# Reading a nanobody interface on TusA

A cysteine, set in a loop beside a proline, marks the otherwise helical site that this nanobody is designed to cover. The target is the sulfurtransferase TusA from Hyphomicrobiales.

Target sequence: MSSHRLDLSGLKCPLPVLRTRKALKSMQPGDSIEVVCTDPLAAIDLPHLIGETGDRIEVVKRDMGGIIFLIEKLG

Starting nanobody: QWQLVESGGGLVQAGGSLRLSCTASGFSISPDLMGWYRQTAGNEREWVAWILDTGNREYADSVKGRFTISRDNAKNTVYLQMNSLKPEDTAVYYCAAGAEKLDEFSWGQGTPVTVSS

Computed backbone of the complex, before any changes:
């Protein structure tokens, strides 16, 4: 069970989707990843991506400078 | 990188429809993600829609319900069906393609769309 971090600051839609999907492919069930984004569209993109993968996602921080997600691989 | 060629742009009256297409060629890797962006003079390029090789897709709020993105994976081609067009949809529309194996998107040259009132 591992904890990872992916810093996508400065990347614009849809690059966070591609980078997050790539990172999830190397993870095992029970692993988690903290994804840092500055593009406000990530709040639409990443929940939609993760809803399709069946994994768990939550927003752990959101402010004027960005948004941080925690994604837990379930399957 | 892919060479991306857009087509289907033009002049249309408000309320009308256009269908854009874009084919990715010149590279052996198939695109994982294809999408559409648009740009008006003096403004940043605005995201319109993306679609993954799995069929997973998303749209900007401004076009939801009016635009439909689709793709033909065998032809590496993405389409944008634009219905109920408004003058504010006037822009140059750019095709984009990317893959998980690559660090950057490829961009097309753009196809102009003008919606007259």
């Amino acid at each position: 069970m591992s904890s990872h971090r992916l810093d996508l600051s400065g990347l614009k839609c849809p690059l966070p989707v591609l980078r997050t999907r790539k990172a999830l492919k190397s993870m095992q069930p029970g692993d988690s990843i903290e994804v840092v984004c500055t593009d406000p569209l990530a709040a639409i993109d990443l929940p939609h991506l993760i809803g399709e993968t069946g994994d768990r996602i939550e927003v752990v921080k959101r402010d004027m400078g960005g948004i941080i997600f925690l994604i837990e691989k379930l399957g | 990188q892919w060479q991306l060629v857009e087509s289907g742009g033009g002049l249309v009256q408000a309320g009308g429809s256009l269908r854009l297409s874009c084919t990715a060629s010149g590279f052996s890797i198939s695109p994982d993600l294809m999408g559409w962006y648009r740009q008006t003079a003096g403004n940043e390029r605005e995201w319109v829609a993306w679609i993954l090789d799995t069929g997973n897709r998303e749209y900007a709020d401004s076009v939801k319900g009016r635009f439909t993105i689709s793709r033909d994976n065998a032809k590496n081609t993405v389409y944008l069906q634009m219905n109920s067009l408004k003058p504010e949809d006037t822009a140059v529309y750019y095709c984009a393609a990317g893959a998980e194996k690559l660090d950057e998107f490829s961009w097309g040259q753009g196809t102009p769309v003008t919606v007259s009132s």

Every structure here is modeled, and every verdict on binding is a prediction drawn from those models, not a measurement. Numbering runs sequentially along each chain, without an antibody scheme.

At the start, binder L33, Y37, W47, W50 and F105 gather around target C13 and P14, while the binder's CDR2 and CDR3 loops reach charged side chains on the target's helices. Mutations are always in the binder, and each variant is compared with its parent, the best design so far.

## 1. G98L and D103E

If the G98L/D103E variant were built, would it beat the parent at binding TusA?

Prediction: Probably not; it would fall far short.

In the parent's CDR3, G98 only grazes target L18, and D103 target R19. The variant has no reliable placement on TusA. Added bulk may crowd the loop, but neither mutation can be blamed alone.

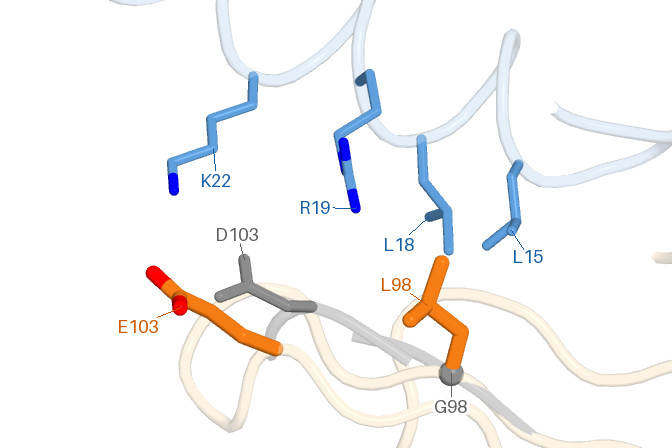
G98L and D103E laid onto the parent's pose, with old side chains gray, new ones orange, and target L15, L18, R19 and K22 blue. Throughout, dashed lines are the polar contacts of just the one model drawn; some don't hold up in repeat predictions, and the text doesn't count them.

## 2. L52Y

Is L52Y an improvement over the parent?

Prediction: No, it is a large step backward.

Binder L52, in CDR2, rests against target V17. With tyrosine, the model finds no convincing complex, perhaps because the larger, polar-tipped ring does not fit this aliphatic contact.

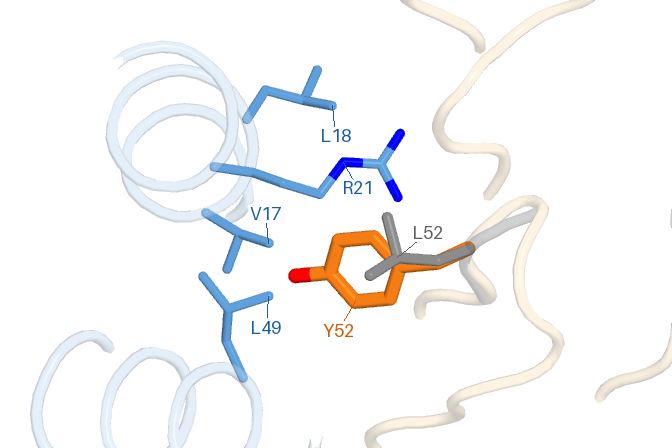
L52Y laid onto the parent's pose, with target V17, L18, R21 and L49.

## 3. W50F

Does the W50F variant bind less well than the parent?

Prediction: Yes, less well.

In CDR2, W50 lies against target P14, V17 and D45 and hydrogen-bonds to D45. The variant's placement is uncertain, but phenylalanine is smaller and lacks the ring NH needed for that bond, which may explain the loss.

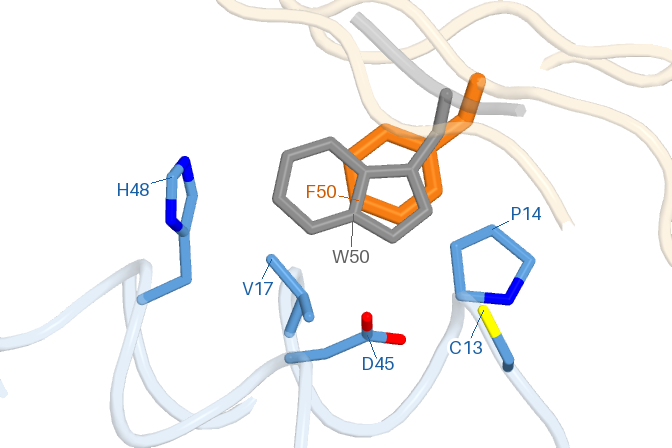
W50F with target C13, P14, V17, D45 and H48.

## 4. E58R and K101D

How does the E58R/K101D variant fare compared with the parent?

Prediction: It fares better and becomes the parent.

In CDR2, E58 touches target I44 and H48; arginine keeps both contacts and adds a salt bridge to target D45. In CDR3, K101 has no stable partner, whereas aspartate pairs with target K22. Both reversals complement a target charge, and their contributions cannot be separated.

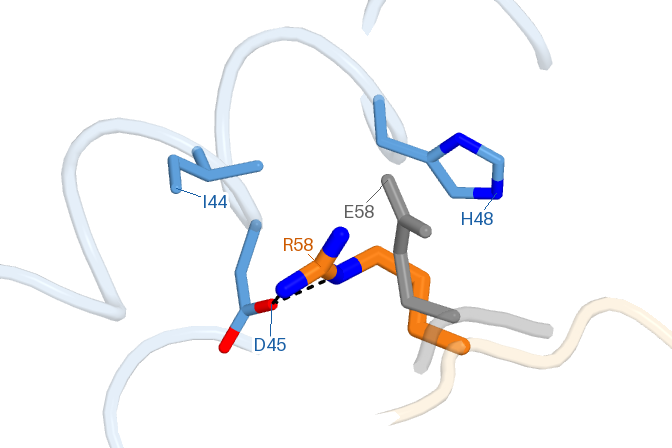
E58R with target I44, D45 and H48.

## 5. N56H and G98V

Would the N56H/G98V variant, once built, outdo the parent?

Prediction: Probably not; it would fall short.

In the parent's CDR2, N56 hydrogen-bonds to target H48 and touches target E52; histidine keeps only the latter contact. V98 in CDR3 meets target L18 more fully than glycine does. Elsewhere, binder L52, R58 and E100 lose their packing against target V17, I44 and K25, respectively.

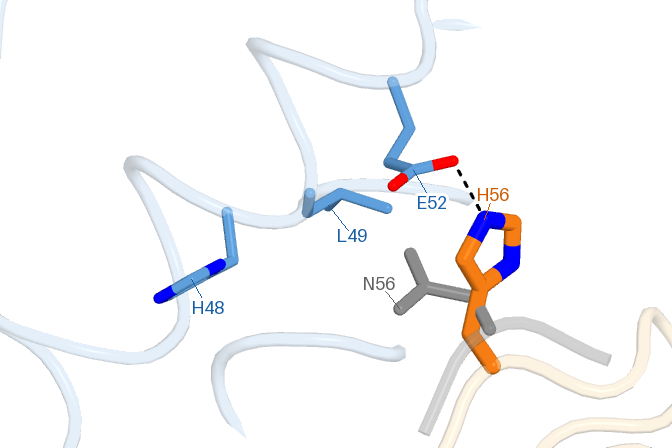
N56H with target H48, L49 and E52.

## 6. N56H

Is N56H alone an improvement over the parent?

Prediction: No, it is a step backward.

Histidine again gives up the bond to target H48 and now only brushes target E52. The same three packing contacts disappear, although binder E100 gains one with target L18. Histidine thus seems enough to unsettle the interface without G98V.

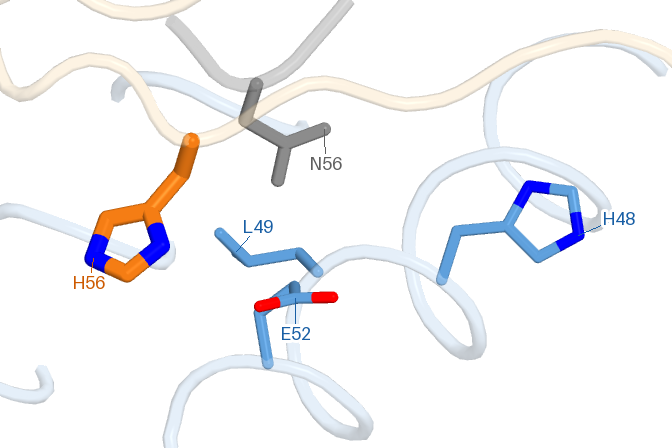
N56H alone, with target H48, L49 and E52.

## 7. N56S

Does the N56S variant bind less well than the parent?

Prediction: No, it is expected to bind better, and N56S is carried forward.

Serine trades asparagine's hydrogen bond to target H48 for one to target E52. A short hydroxyl side chain plausibly suits this carboxylate, donating a bond without crowding the helix.

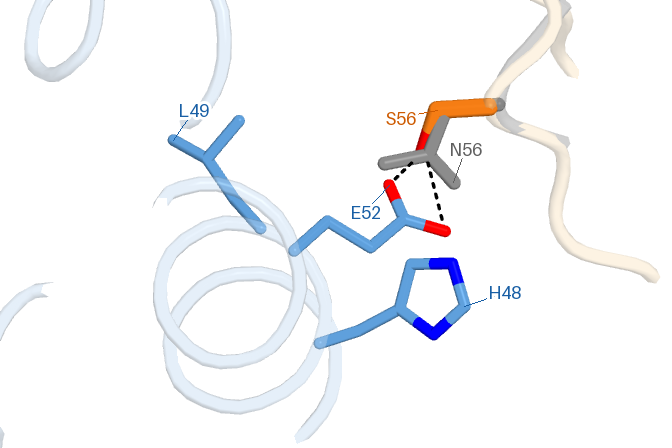
N56S with target H48, L49 and E52.

## 8. D53N

How does D53N compare with the parent?

Prediction: It fares worse.

D53 in CDR2 forms a salt bridge with target R21. Asparagine, similar in shape but neutral, keeps only a hydrogen bond to it, suggesting that the charge itself matters.

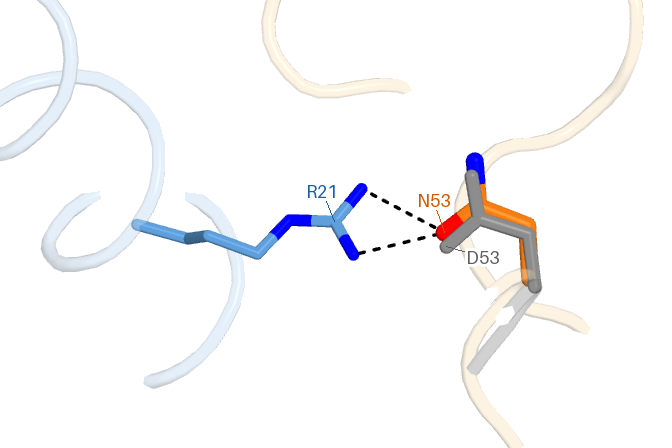
D53N with target R21.

## 9. D53G

If built, would the D53G variant beat the parent?

Prediction: Probably not; it would trail by a wide margin.

Glycine removes the carboxylate that pairs with target R21 and may also loosen CDR2. No dependable model of the complex emerges.

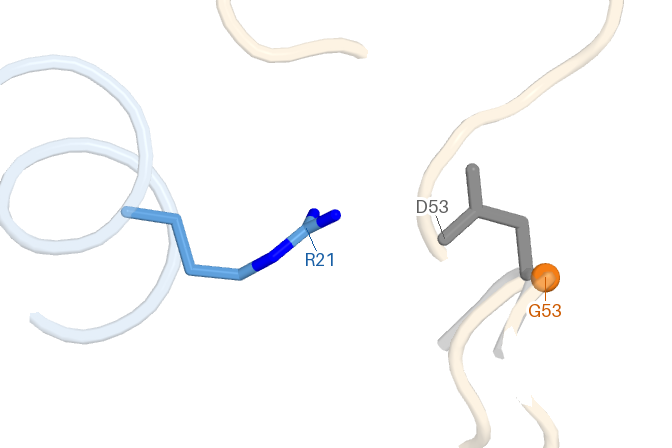
D53G with target R21.

## 10. D53S

Does D53S improve on the parent?

Prediction: No, it is a major setback.

The variant cannot be placed with confidence. Serine is polar, but probably cannot replace the salt bridge to target R21 because it is short and uncharged.

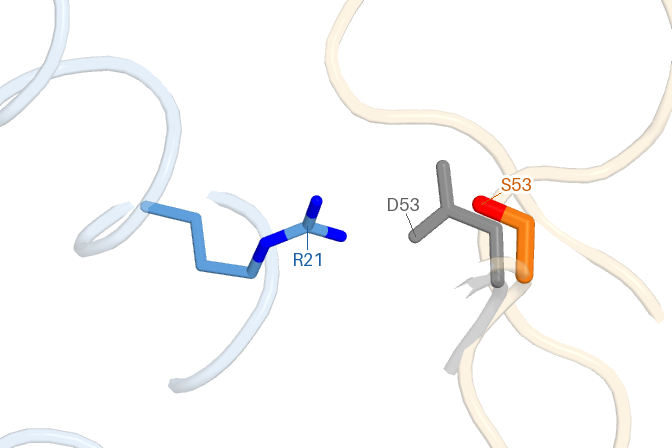
D53S with target R21.

## 11. S56R

Is the S56R variant a weaker binder than the parent?

Prediction: Yes, it is expected to be much weaker.

Binder S56 hydrogen-bonds to target E52. Arginine could in principle pair with that acid, yet the model settles on no clear arrangement. Since serine beats asparagine and histidine trails it, limited room is a reasonable inference.

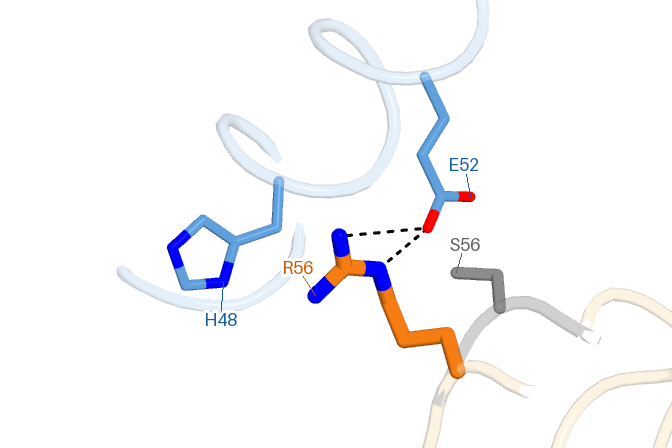
S56R with target H48 and E52.

## 12. D53Y

How does D53Y fare against TusA, relative to the parent?

Prediction: It fares far worse.

A bulky neutral ring replaces the small acid paired with target R21, and the binder's position becomes uncertain. Lost charge is a likely cause, possibly compounded by crowding.

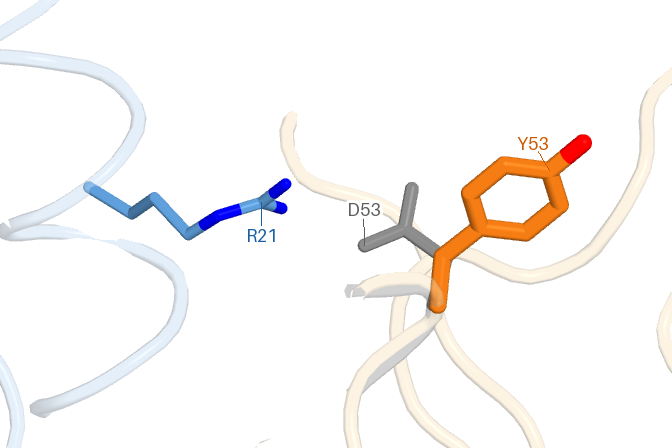
D53Y with target R21.

## 13. L33V

Assuming the L33V variant were made, would it surpass the parent?

Prediction: Probably not; it would fall short.

L33 in CDR1 sits against target P14 and L18, and so does valine. However, binder F105 loses its packing with target L18, and binder E100 with target K25. The shorter, beta-branched side chain may change how CDR3 settles.

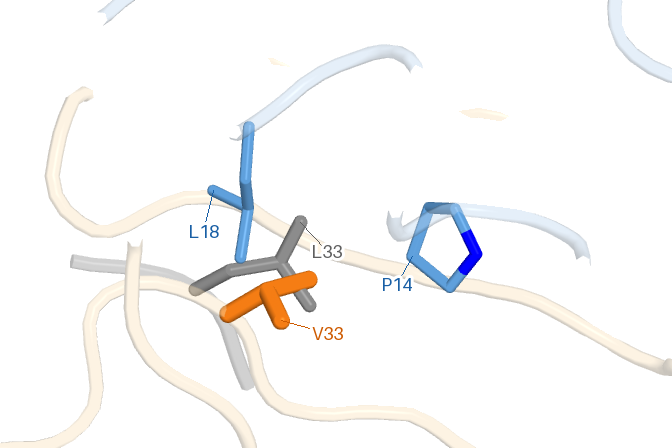
L33V with target P14 and L18.

## 14. D32I

Is D32I an improvement over the parent?

Prediction: No, it is a long step backward.

In this parent, D32 in CDR1 also forms a salt bridge with target R21. Isoleucine makes no lasting target contact. Binder L52 and R58 lose their packing with target V17 and I44, and binder R57 loses a backbone hydrogen bond with target H48. The bridge may help seat the wider interface.

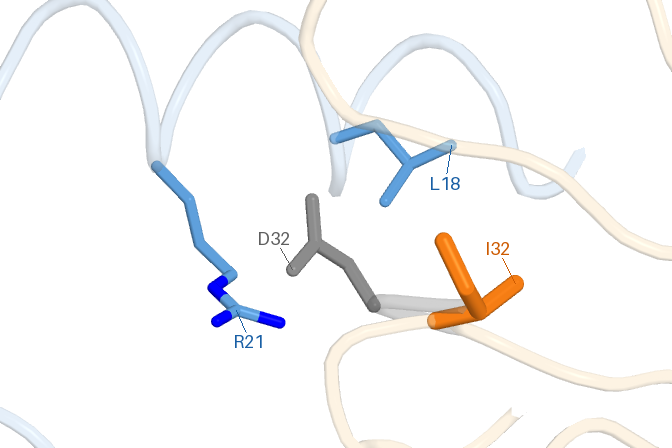
D32I with target L18 and R21.

## 15. D32W

Does the D32W variant bind less well than the parent?

Prediction: Yes, far less well.

Tryptophan offers a broad surface but no charge to pair with target R21 as aspartate does. The modeled complex is too uncertain to assign new contacts.

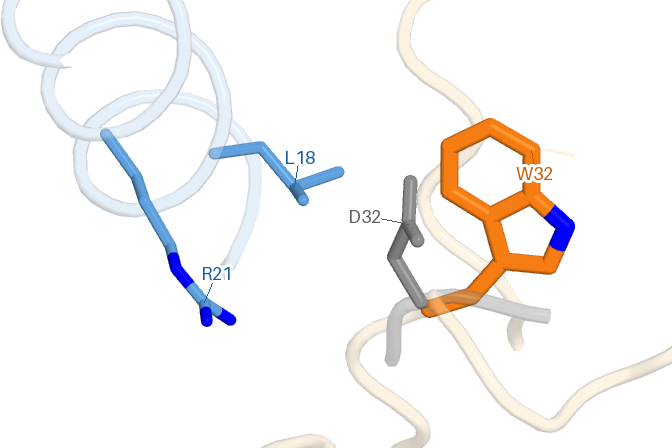
D32W with target L18 and R21.

## 16. D32Y

Briefly, how does D32Y fare beside the parent?

Prediction: It fares much worse.

Tyrosine also removes the acid facing target R21 and yields no trustworthy placement. All three replacements here are both neutral and larger, so lost charge and added bulk could each contribute.

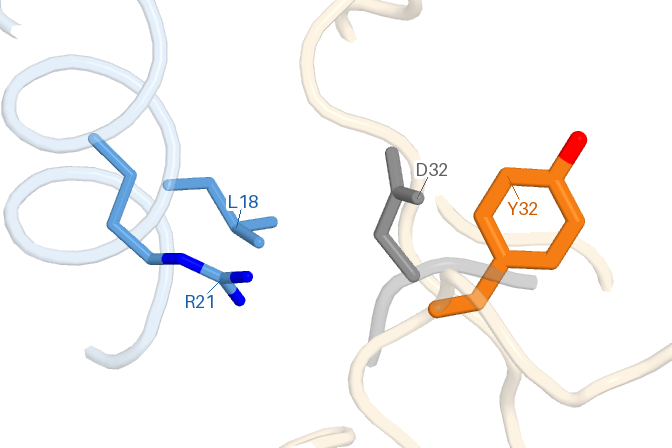
D32Y with target L18 and R21.

## 17. D53E

Would the D53E variant, if built, beat the parent?

Prediction: Probably not; it would lag behind.

Glutamate preserves the salt bridge to target R21, but neighboring binder L52 loses contact with target V17. The extra methylene may displace CDR2, so this position appears to need aspartate's length as well as its charge.

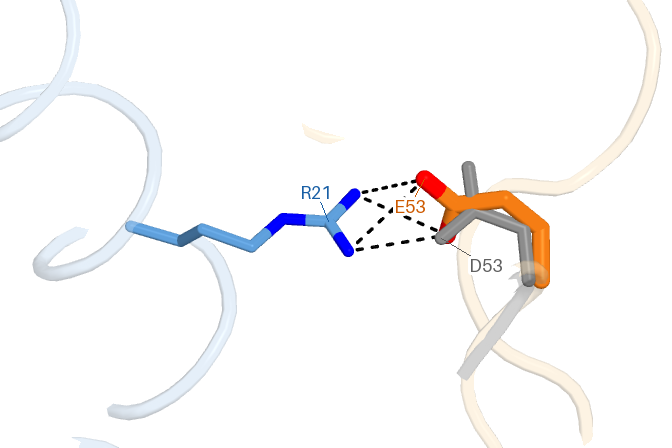
D53E with target R21.

## 18. F105L

Is F105L an improvement over the parent?

Prediction: Yes, a large improvement, and the mutation is kept.

F105 in CDR3 contacts target P14, L15 and L18, while leucine contacts only P14 and L15. These contacts do not explain the gain. A smaller, more flexible side chain may simply fit with less strain.

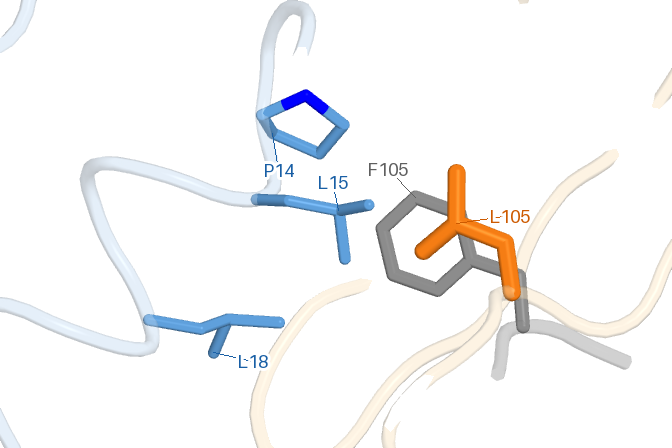
F105L with target P14, L15 and L18.

## What TusA wants from a binder

The best design overall carries E58R, K101D, N56S and F105L, and is predicted to bind far better than the start, in a confidently modeled complex.

Final nanobody: QWQLVESGGGLVQAGGSLRLSCTASGFSISPDLMGWYRQTAGNEREWVAWILDTGSRRYADSVKGRFTISRDNAKNTVYLQMNSLKPEDTAVYYCAAGAEDLDELSWGQGTPVTVSS

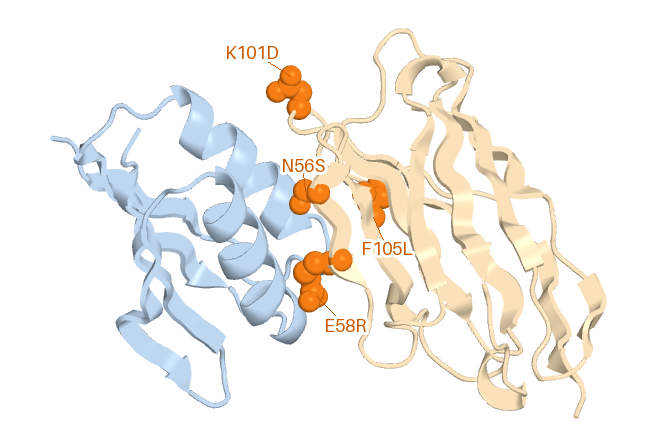
The whole final complex, with the target pale blue, the binder pale orange and side chains that differ from the start as orange spheres.

The predictions favor a closely fitted hydrophobic center over target P14, L15, V17 and L18: leucine at binder positions 33, 52 and 105, and tryptophan at 50, which also bonds to target D45. Binder framework residues Y37 and W47 meet target C13, though no variant tests them.

Around that center, they favor complementary charges. Target R21 pairs with binder D32, D53 and E100, and aspartate outperforms every replacement tried at 32 and 53. Binder E100, D101 and D103 pair with target K25, K22 and R19, respectively. Facing the acidic helix, the models favor a small serine at binder position 56 for target E52, and arginine at 58 for target D45, the latter tested only together with K101D.

The predictions argue against removing either aspartate facing target R21, lengthening binder D53, adding bulk at binder positions 52 or 56, and trimming binder L33 or W50.